Engineer: Which surface of the target does this nanobody cover?

Analyst: The target is a lipoyl-binding domain-containing protein from Thermodesulfobacteriota. The binder's CDR2 and neighbouring framework lie along an exposed strand, while CDR3 reaches a nearby helix and loop. Every structure and outcome here comes from comparing computer predictions, with nothing measured.

Engineer: The target sequence is MITLIQVPRHAAGLMNRVPKKIRRIILIEWLKKDGEPVDDGEPVVVLNTVKASIEMVSEASGHTFHLLKVGDRVVVGDILGVVADNRAEFLEYKKHNLNNLV

The starting binder is QVQLVESGGGLVQAGGSLRLSCAASGFTSNAKAMGWYRQAPGKEREFVAAIDLYYRFLYYADSVKGRFTISRDNAKNTVYLQMNSLKPEDTAVYYCAVSTENIWDMLNRTTYWGQGTQVTVSS

Backbone model:
């Protein structure tokens, strides 16, 4: 089963009263390596906003696969990576859901 | 009624560690976030760390990220703040907070506060 690691909508509350011009969210750290096993509730990725850092936890057990890299600027709703049962499931997800040919 | 009891404050030398606890009682089923704010003399109360009780995401002010760790014990309705590598600048009264809406705005009337625990970091 694919579980998304997605910039949470409620992260916008952290930028409440921050001028729109300087609002930004940066992926600053992956706490799990690409392909690394993860348990439900384990920290996986860190985002930084103007006001605070967000340490996101996995909502499922499986393996962590990266779609974005450290340093990437992101917005609410962006998919940072996934938790999948294995790499084959992740590759199937990528094939059908994302254009990652850059 | 929501009641918040902080403990674990004290005097510690710079570079040291302390662990704060906040036990919540009363209506906790409506809580959406729990966390910590602090207030130094002559300063406004500022955000330190919080945990989202639904998504379980952890939030840290930039000044404490990497040094402080927030955690939760669901069985006890207790939130902890592990404070490592303490600096004199961390000296403040630390307040536990619980919110049924938005913990990020201290003026939100659905946010409840503990009485605070003093942390003093000497050089």
């Amino acid at each position: 089963m694919i579980t998304l690691i997605q910039v949470p909508r409620h992260a916008a509350g952290l930028m409440n009263r921050v001028p729109k011009k300087i609002r930004r969210i940066i992926l600053i750290e992956w706490l799990k390596k690409d392909g690394e096993p993860v348990d439900d509730g384990e920290p996986v990725v860190v985002l930084n906003t103007v006001k605070a850092s967000i340490e996101m936890v996995s909502e499922a057990s499986g393996h962590t696969f990266h779609l974005l890299k450290v340093g990437d600027r992101v917005v609410v709703g962006d998919i940072l990576g996934v938790v999948a049962d294995n790499r084959a499931e992740f590759l199937e997800y990528k094939k059908h859901n994302l254009n990652n040919l850059v | 009624q929501v009641q918040l009891v902080e403990s674990g404050g004290g005097l510690v030398q710079a570079g040291g560690s302390l662990r704060l606890s906040c036990a919540a009682s009363g209506f906790t089923s409506n809580a959406k976030a729990m966390g910590w704010y602090r207030q130094a003399p002559g300063k406004e109360r500022e955000f330190v760390a919080a945990i989202d009780l639904y998504y379980r995401f952890l939030y840290y002010a930039d000044s404490v990220k990497g040094r402080f760790t927030i955690s939760r014990d669901n069985a006890k309705n207790t939130v902890y703040l592990q404070m490592n590598s303490l600096k004199p600048e961390d000296t403040a009264v630390y307040y536990c907070a619980v919110s049924t809406e938005n913990i990020w705005d201290m003026l939100n009337r659905t946010t409840y506060w503990g009485q605070g625990t003093q942390v003093t970091v000497s050089s």

Numbering runs sequentially along each chain, without an antibody scheme. How do they meet?

Analyst: Binder Leu58 and Tyr60 form backbone hydrogen bonds with target Glu55 and Ser53. Binder Phe57 covers a largely hydrophobic patch, and CDR3 meets target Gly13, Leu14 and Arg17. This design begins as the current lead.

Engineer: Evaluate Arg56→Pro with Phe57→Met. Arg56 has a salt bridge to target Asp40, and Phe57 touches target Pro8, His10, Ile54, Met56 and Val57.

Analyst: The variant probably underperforms the current lead. Proline gains a backbone hydrogen bond to target Val57 but gives up the salt bridge, while methionine misses target Met56 and Val57. Either loss could matter.

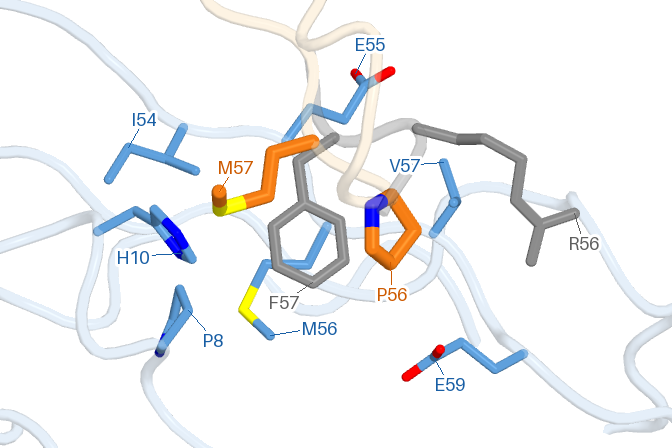
Arg56→Pro and Phe57→Met near target Pro8, Ile54 and Val57, with old side chains gray, new ones orange and target residues blue. The close-ups each come from a single predicted structure, whose polar contacts are dashed; the text counts only contacts that most of the models share.

Engineer: Tyr55 rests against target His10, and Leu58 against target Glu55. Which is predicted to bind more tightly, a Tyr55→Leu, Leu58→Ile variant or the current lead?

Analyst: The current lead, by a wide predicted margin. The variant cannot be placed reliably on the target, so there are no contacts to explain why.

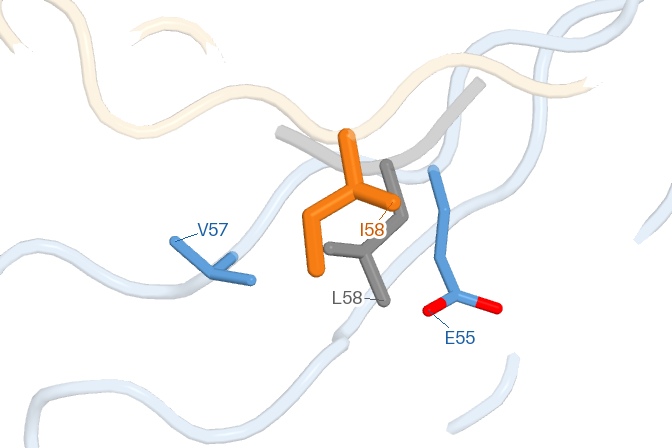
Leu58→Ile beside target Glu55 and Val57.

Engineer: Does Tyr55→Asn with Phe57→Tyr hurt predicted binding? Both old rings touch target His10, and Phe57 also covers the hydrophobic patch.

Analyst: No, it is predicted to help, and this becomes the current lead. Asn55 only grazes target Val57 and Glu59, while Tyr57 keeps target Pro8, Ile54, Met56 and Val57. Tyrosine preserves the flat aromatic face, though the contacts don't explain the gain.

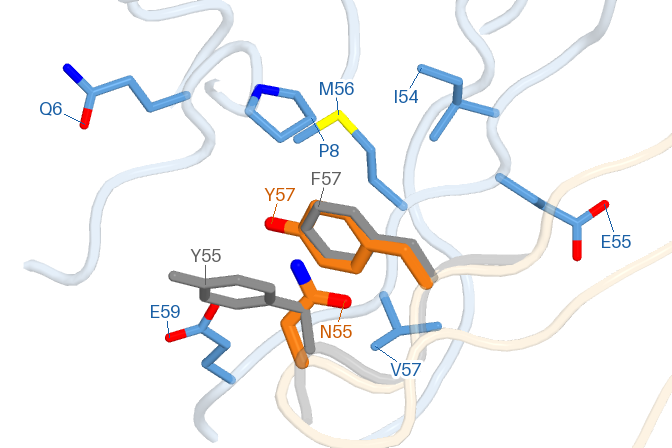
Tyr55→Asn and Phe57→Tyr near target Pro8, Met56, Val57 and Glu59.

Engineer: Assess Tyr57→Thr with Leu58→Ile, replacing the ring on that patch and the leucine against target Glu55.

Analyst: It likely falls short of the current lead. Ile58 keeps the backbone hydrogen bond but loses the packing, and Thr57 merely brushes the patch. Threonine is probably too short to cover it.

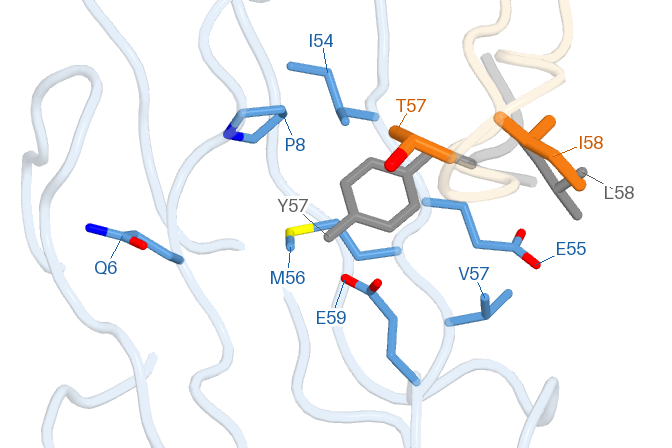
Tyr57→Thr and Leu58→Ile by target Pro8, Ile54, Glu55 and Met56.

Engineer: Compare Tyr57→Trp plus Asp105→Trp with the current lead. Tyr57 covers the patch, and Asp105, initially paired with target Arg17, now has no lasting contact.

Analyst: The current lead is predicted to bind much more tightly. Trp57 hydrogen-bonds to the backbone of target Val57 but misses target Ile54, and Trp105 leans on target Arg17. The bulkier rings may fit poorly despite their new contacts.

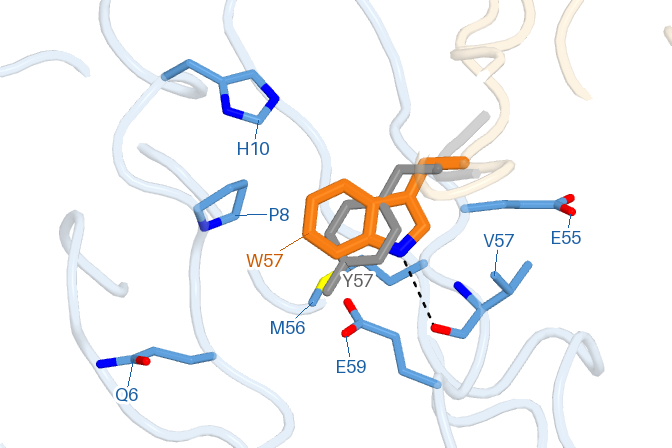
Tyr57→Trp near target Pro8, Met56 and Val57.

Engineer: Is there a cost to Asp52→Pro with Leu107→Phe? Asp52 skims target His10, and Leu107 makes no consistent contact.

Analyst: Yes, predicted binding suffers badly. Phe107 reaches target Arg17, while Pro52 stays clear of the target. The contacts say little, although proline could distort CDR2.

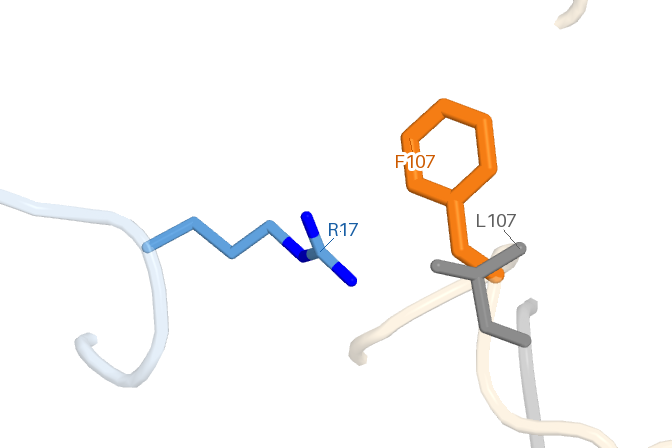
Leu107→Phe beside target Arg17.

Engineer: How does Tyr57→Ile with Tyr59→Trp fare? Tyr57 spans the patch, and Tyr59 touches target Leu14 and Ile54.

Analyst: It probably trails the current lead. Ile57 touches only target Pro8 and His10, and Trp59 trades target Leu14 for His10. Thinner hydrophobic coverage may outweigh the contacts that binder Arg56 gains.

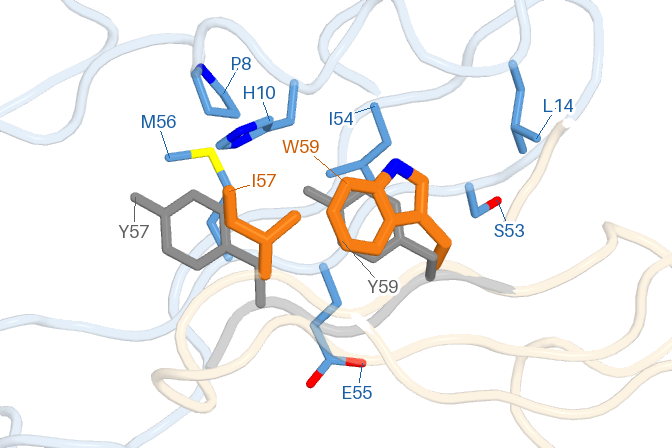
Tyr57→Ile and Tyr59→Trp among target Pro8, His10, Leu14 and Ile54.

Engineer: Arg56 pairs with target Asp40, and Tyr59 bridges target Leu14 and Ile54. Which is expected to hold tighter, Arg56→Gly with Tyr59→Thr or the current lead?

Analyst: The current lead, in the prediction. Glycine cannot make the salt bridge, and threonine keeps target Leu14 without reaching Ile54. Both shortened positions plausibly contribute.

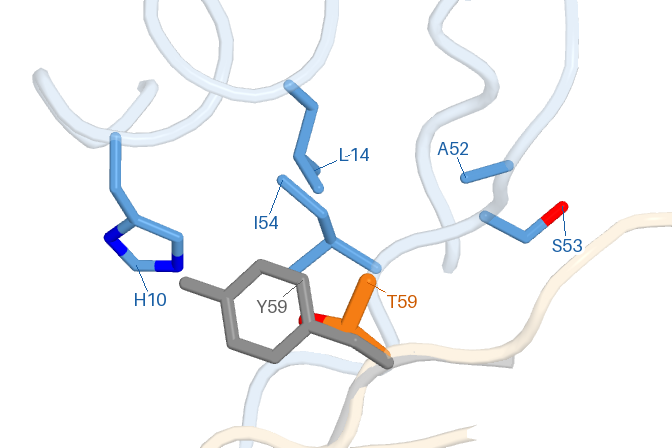
Tyr59→Thr near target His10, Leu14 and Ile54.

Engineer: Does Trp104→Glu with Thr110→Pro weaken modelled binding? Trp104 lies on target Leu14, and Thr110 has no persistent contact.

Analyst: No, predicted binding improves, making this the current lead. Glu104 touches target His10, Gly13 and Leu14. Binder Tyr59 and Asn108 gain hydrogen bonds to target His10 and Lys51 respectively, and binder Ile103 meets His10. Pro110 stays off the target. A slimmer side chain or a stiffer loop may seat CDR3 better, but the substitutions can't be separated.

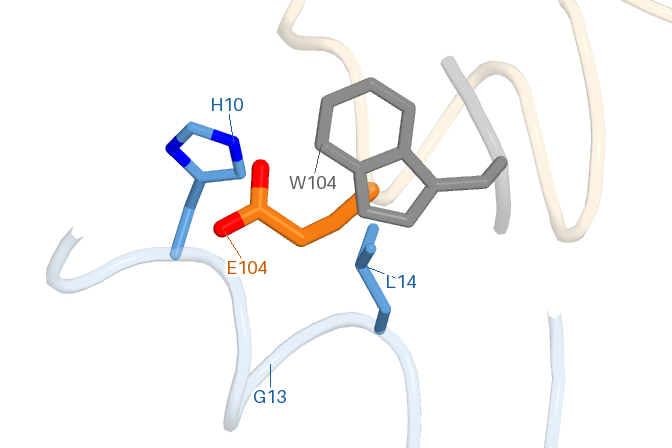
Trp104→Glu beside target His10, Gly13 and Leu14.

Engineer: Evaluate Leu58→Tyr with Asn108→Gln. Leu58 sits against target Glu55, and Asn108 has that hydrogen bond to target Lys51.

Analyst: It probably falls far below the current lead. Tyr58 keeps its backbone bond but leans onto target Val57, which binder Tyr57 loses. Gln108 drops the Lys51 bond and only skims target Gly13, Asn16 and Arg17. Crowding along the strand and the missing bond are both plausible causes.

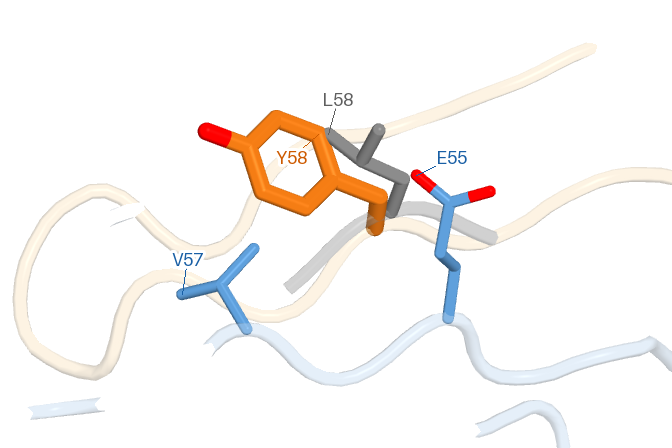
Leu58→Tyr beside target Glu55 and Val57.

Engineer: Compare Tyr57→Thr plus Leu107→Val with the current lead. Tyr57 covers the patch, and Leu107 now touches target Leu14.

Analyst: The prediction strongly favors the current lead. Val107 retains Leu14, but Thr57 holds only target Met56, and target His10 hydrogen-bonds to binder Glu104 instead of Tyr59. The uncovered patch is the likelier cause.

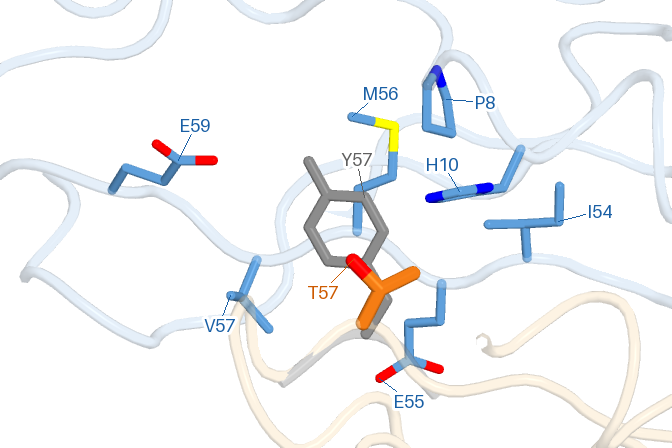
Tyr57→Thr near target Pro8, Ile54, Met56 and Val57.

Engineer: Is Arg56→Asp with Tyr57→Gly expected to harm binding? The arginine contacts target Asp40 and Val57, and the tyrosine covers the patch.

Analyst: Yes, severely in the prediction, which yields no trustworthy placement. Aspartate could repel target Asp40, and glycine has no side chain to offer the patch, but that is inference from chemistry alone.

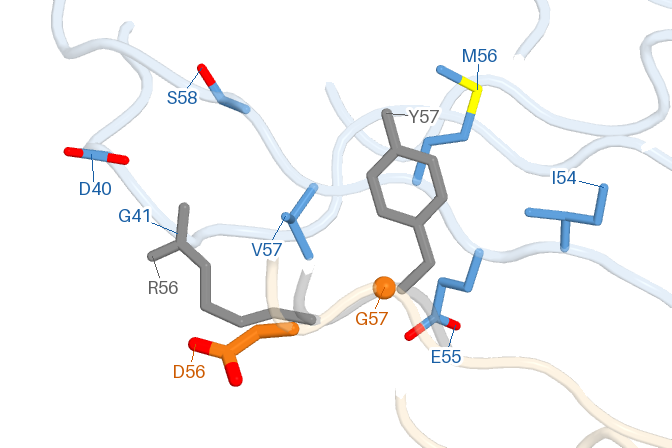
Arg56→Asp and Tyr57→Gly near target Asp40, Met56 and Val57.

Engineer: Assess Leu107→Glu with Asn108→Tyr. Leu107 touches target Leu14, and Asn108 bonds to target Lys51.

Analyst: It likely underperforms the current lead. The binder shifts, with Glu107 against target Arg17 and Tyr108 against target Gly13, while binder Glu104 loses target His10 and Gly13. Replacing a hydrophobic contact with a charge may unsettle the loop.

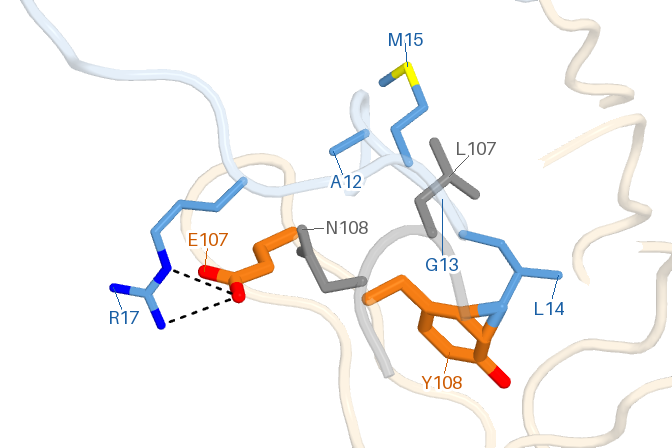
Leu107→Glu and Asn108→Tyr near target Gly13, Leu14 and Arg17, with the old binder overlaid on the new pose.

Engineer: Which has the tighter predicted binding, Ala31→Ile with Asn108→Tyr or the current lead? Ala31 in CDR1 is away from the interface, and Asn108 bonds to target Lys51.

Analyst: The prediction favors the variant, and it becomes the current lead. Tyr108 lies against target Leu14 and Arg17 and hydrogen-bonds to both backbones, while Ile31 makes no stable contact. The tyrosine plausibly anchors CDR3 when Leu107 is retained, though an indirect effect of Ile31 remains possible.

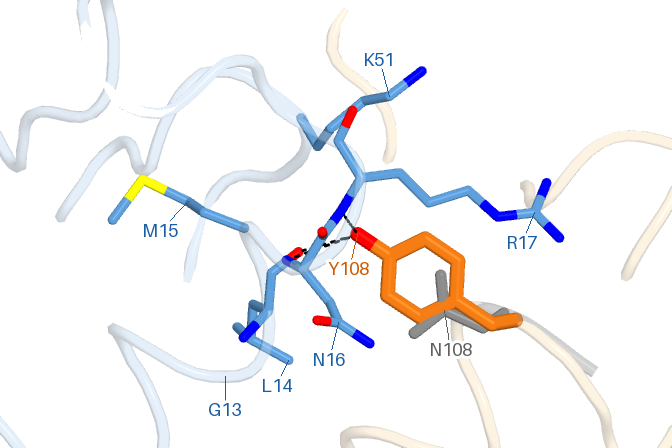
Asn108→Tyr among target Leu14, Arg17 and Lys51.

Engineer: Does Tyr57→Thr with Glu104→Arg hurt? Tyr57 now touches target His10 along with the patch, and Glu104 touches target His10 and Gly13.

Analyst: Yes, predicted binding drops sharply. Arg104 keeps those contacts, but Thr57 hardly reaches the strand. Binder Tyr59 loses target His10, and binder Tyr108 loses its bond to target Leu14. Removing the ring may loosen neighbouring contacts, and the charge reversal could contribute.

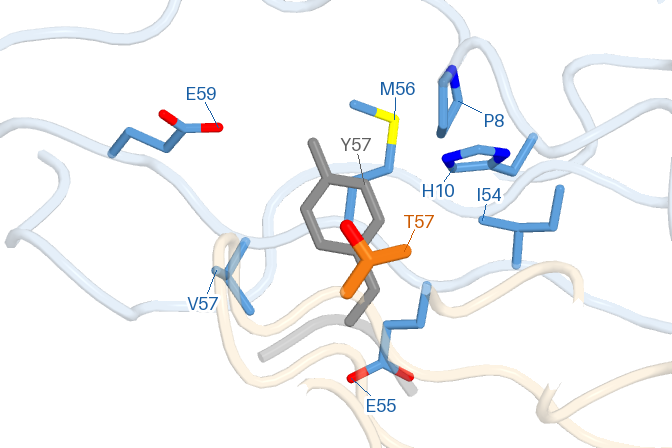
Tyr57→Thr near target His10, Ile54, Glu55 and Met56.

Engineer: Evaluate Tyr57→Ala with Tyr108→Glu, replacing the ring on the patch and the one against target Leu14 and Arg17.

Analyst: It probably does worse than the current lead. Glu108 forms salt bridges with target Arg17 and Lys51, but Ala57 only grazes the strand and binder Tyr59 loses target His10. Exposed charge pairs apparently cannot repay the loss of both rings.

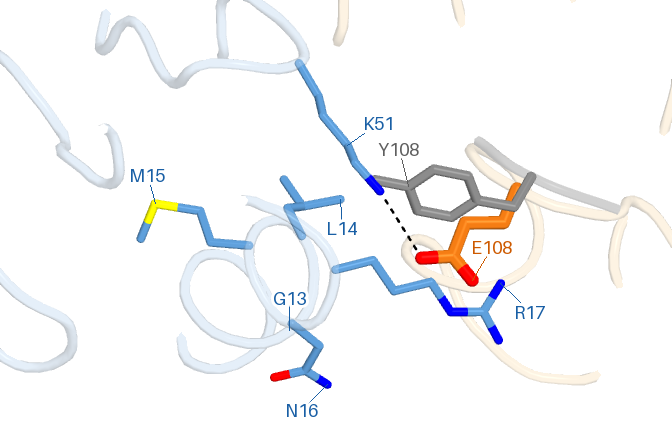
Tyr108→Glu near target Leu14, Arg17 and Lys51.

Engineer: Compare Tyr57→Lys plus Leu58→Phe with the current lead, where Tyr57 spans the patch and Leu58 meets target Glu55.

Analyst: The current lead has much stronger predicted binding. Lys57 keeps target Pro8, Ile54 and Met56 but loses His10 and Val57. Phe58 keeps the backbone bond and turns toward target Val57, as tyrosine did there. A charge on the hydrophobic patch and a bulky neighbour may both be costly.

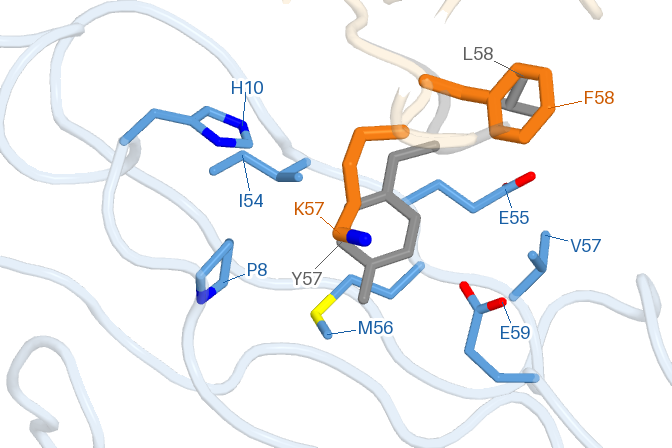
Tyr57→Lys and Leu58→Phe near target Pro8, Ile54, Glu55 and Val57.

Engineer: Does Tyr57→Trp with Leu58→Val cost anything at those same patch and Glu55 contacts?

Analyst: Yes, binding is expected to weaken. Val58 preserves both kinds of contact with target Glu55. Trp57 again bonds to the backbone of target Val57 and misses target Ile54, suggesting that ring shape matters beyond aromatic character.

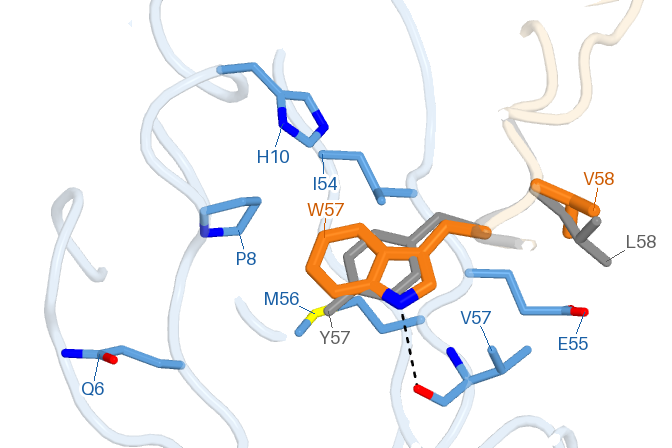
Tyr57→Trp and Leu58→Val near target Ile54, Glu55, Met56 and Val57.

Engineer: Assess Tyr59→Ser with Tyr108→Lys. Tyr59 bonds to target His10 and touches Leu14 and Ile54, while Tyr108 holds target Leu14 and Arg17.

Analyst: It probably underperforms the current lead. Ser59 keeps the hydrogen bond and Leu14 but loses Ile54, and Lys108 touches only target Asn16. Lost packing is a likely cause, and lysine may be unwelcome near target Arg17 and Lys51.

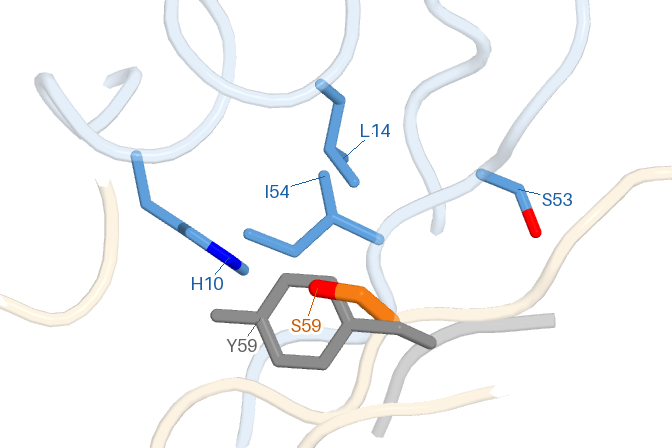
Tyr59→Ser near target His10, Leu14 and Ile54.

Engineer: Which design comes out best overall?

Analyst: The one carrying Ala31→Ile, Tyr55→Asn, Phe57→Tyr, Trp104→Glu, Asn108→Tyr and Thr110→Pro. It is predicted to bind far better than the start, with a confidently modelled interface.

Its sequence is QVQLVESGGGLVQAGGSLRLSCAASGFTSNIKAMGWYRQAPGKEREFVAAIDLYNRYLYYADSVKGRFTISRDNAKNTVYLQMNSLKPEDTAVYYCAVSTENIEDMLYRPTYWGQGTQVTVSS

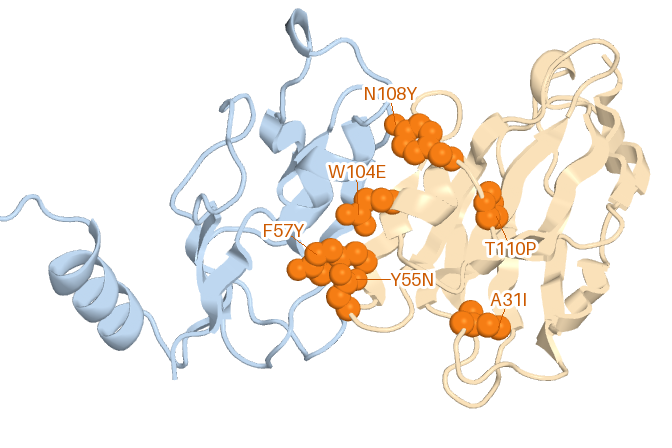
The final complex, with the target pale blue, the binder pale orange and side chains that differ from the start as orange spheres.

Engineer: What does this target want from a binder?

Analyst: The predictions favor backbone pairing from binder positions 58 and 60 to target Glu55 and Ser53, supported by framework Asp62 bonding to target Asn48 and Lys65 resting on Ser53. Around that pairing, they favor tyrosine at binder 57 over target Pro8, His10, Ile54, Met56 and Val57, and tyrosine at 59 linking target His10, Leu14 and Ile54. Leucine suits binder 58, and arginine at 56 complements target Asp40.

In CDR3, they favor Ile103 and Glu104 against target His10, Leu107 against target Leu14, and Tyr108 packing and hydrogen-bonding at target Leu14 and Arg17.

They disfavor small, charged or oversized residues at binder 57, rings at 58, shortening 59, removing the positive charge at 56, and charges at 107 or 108. Since the substitutions all come in pairs, each preference is an inference, with the ring at 57 the best supported.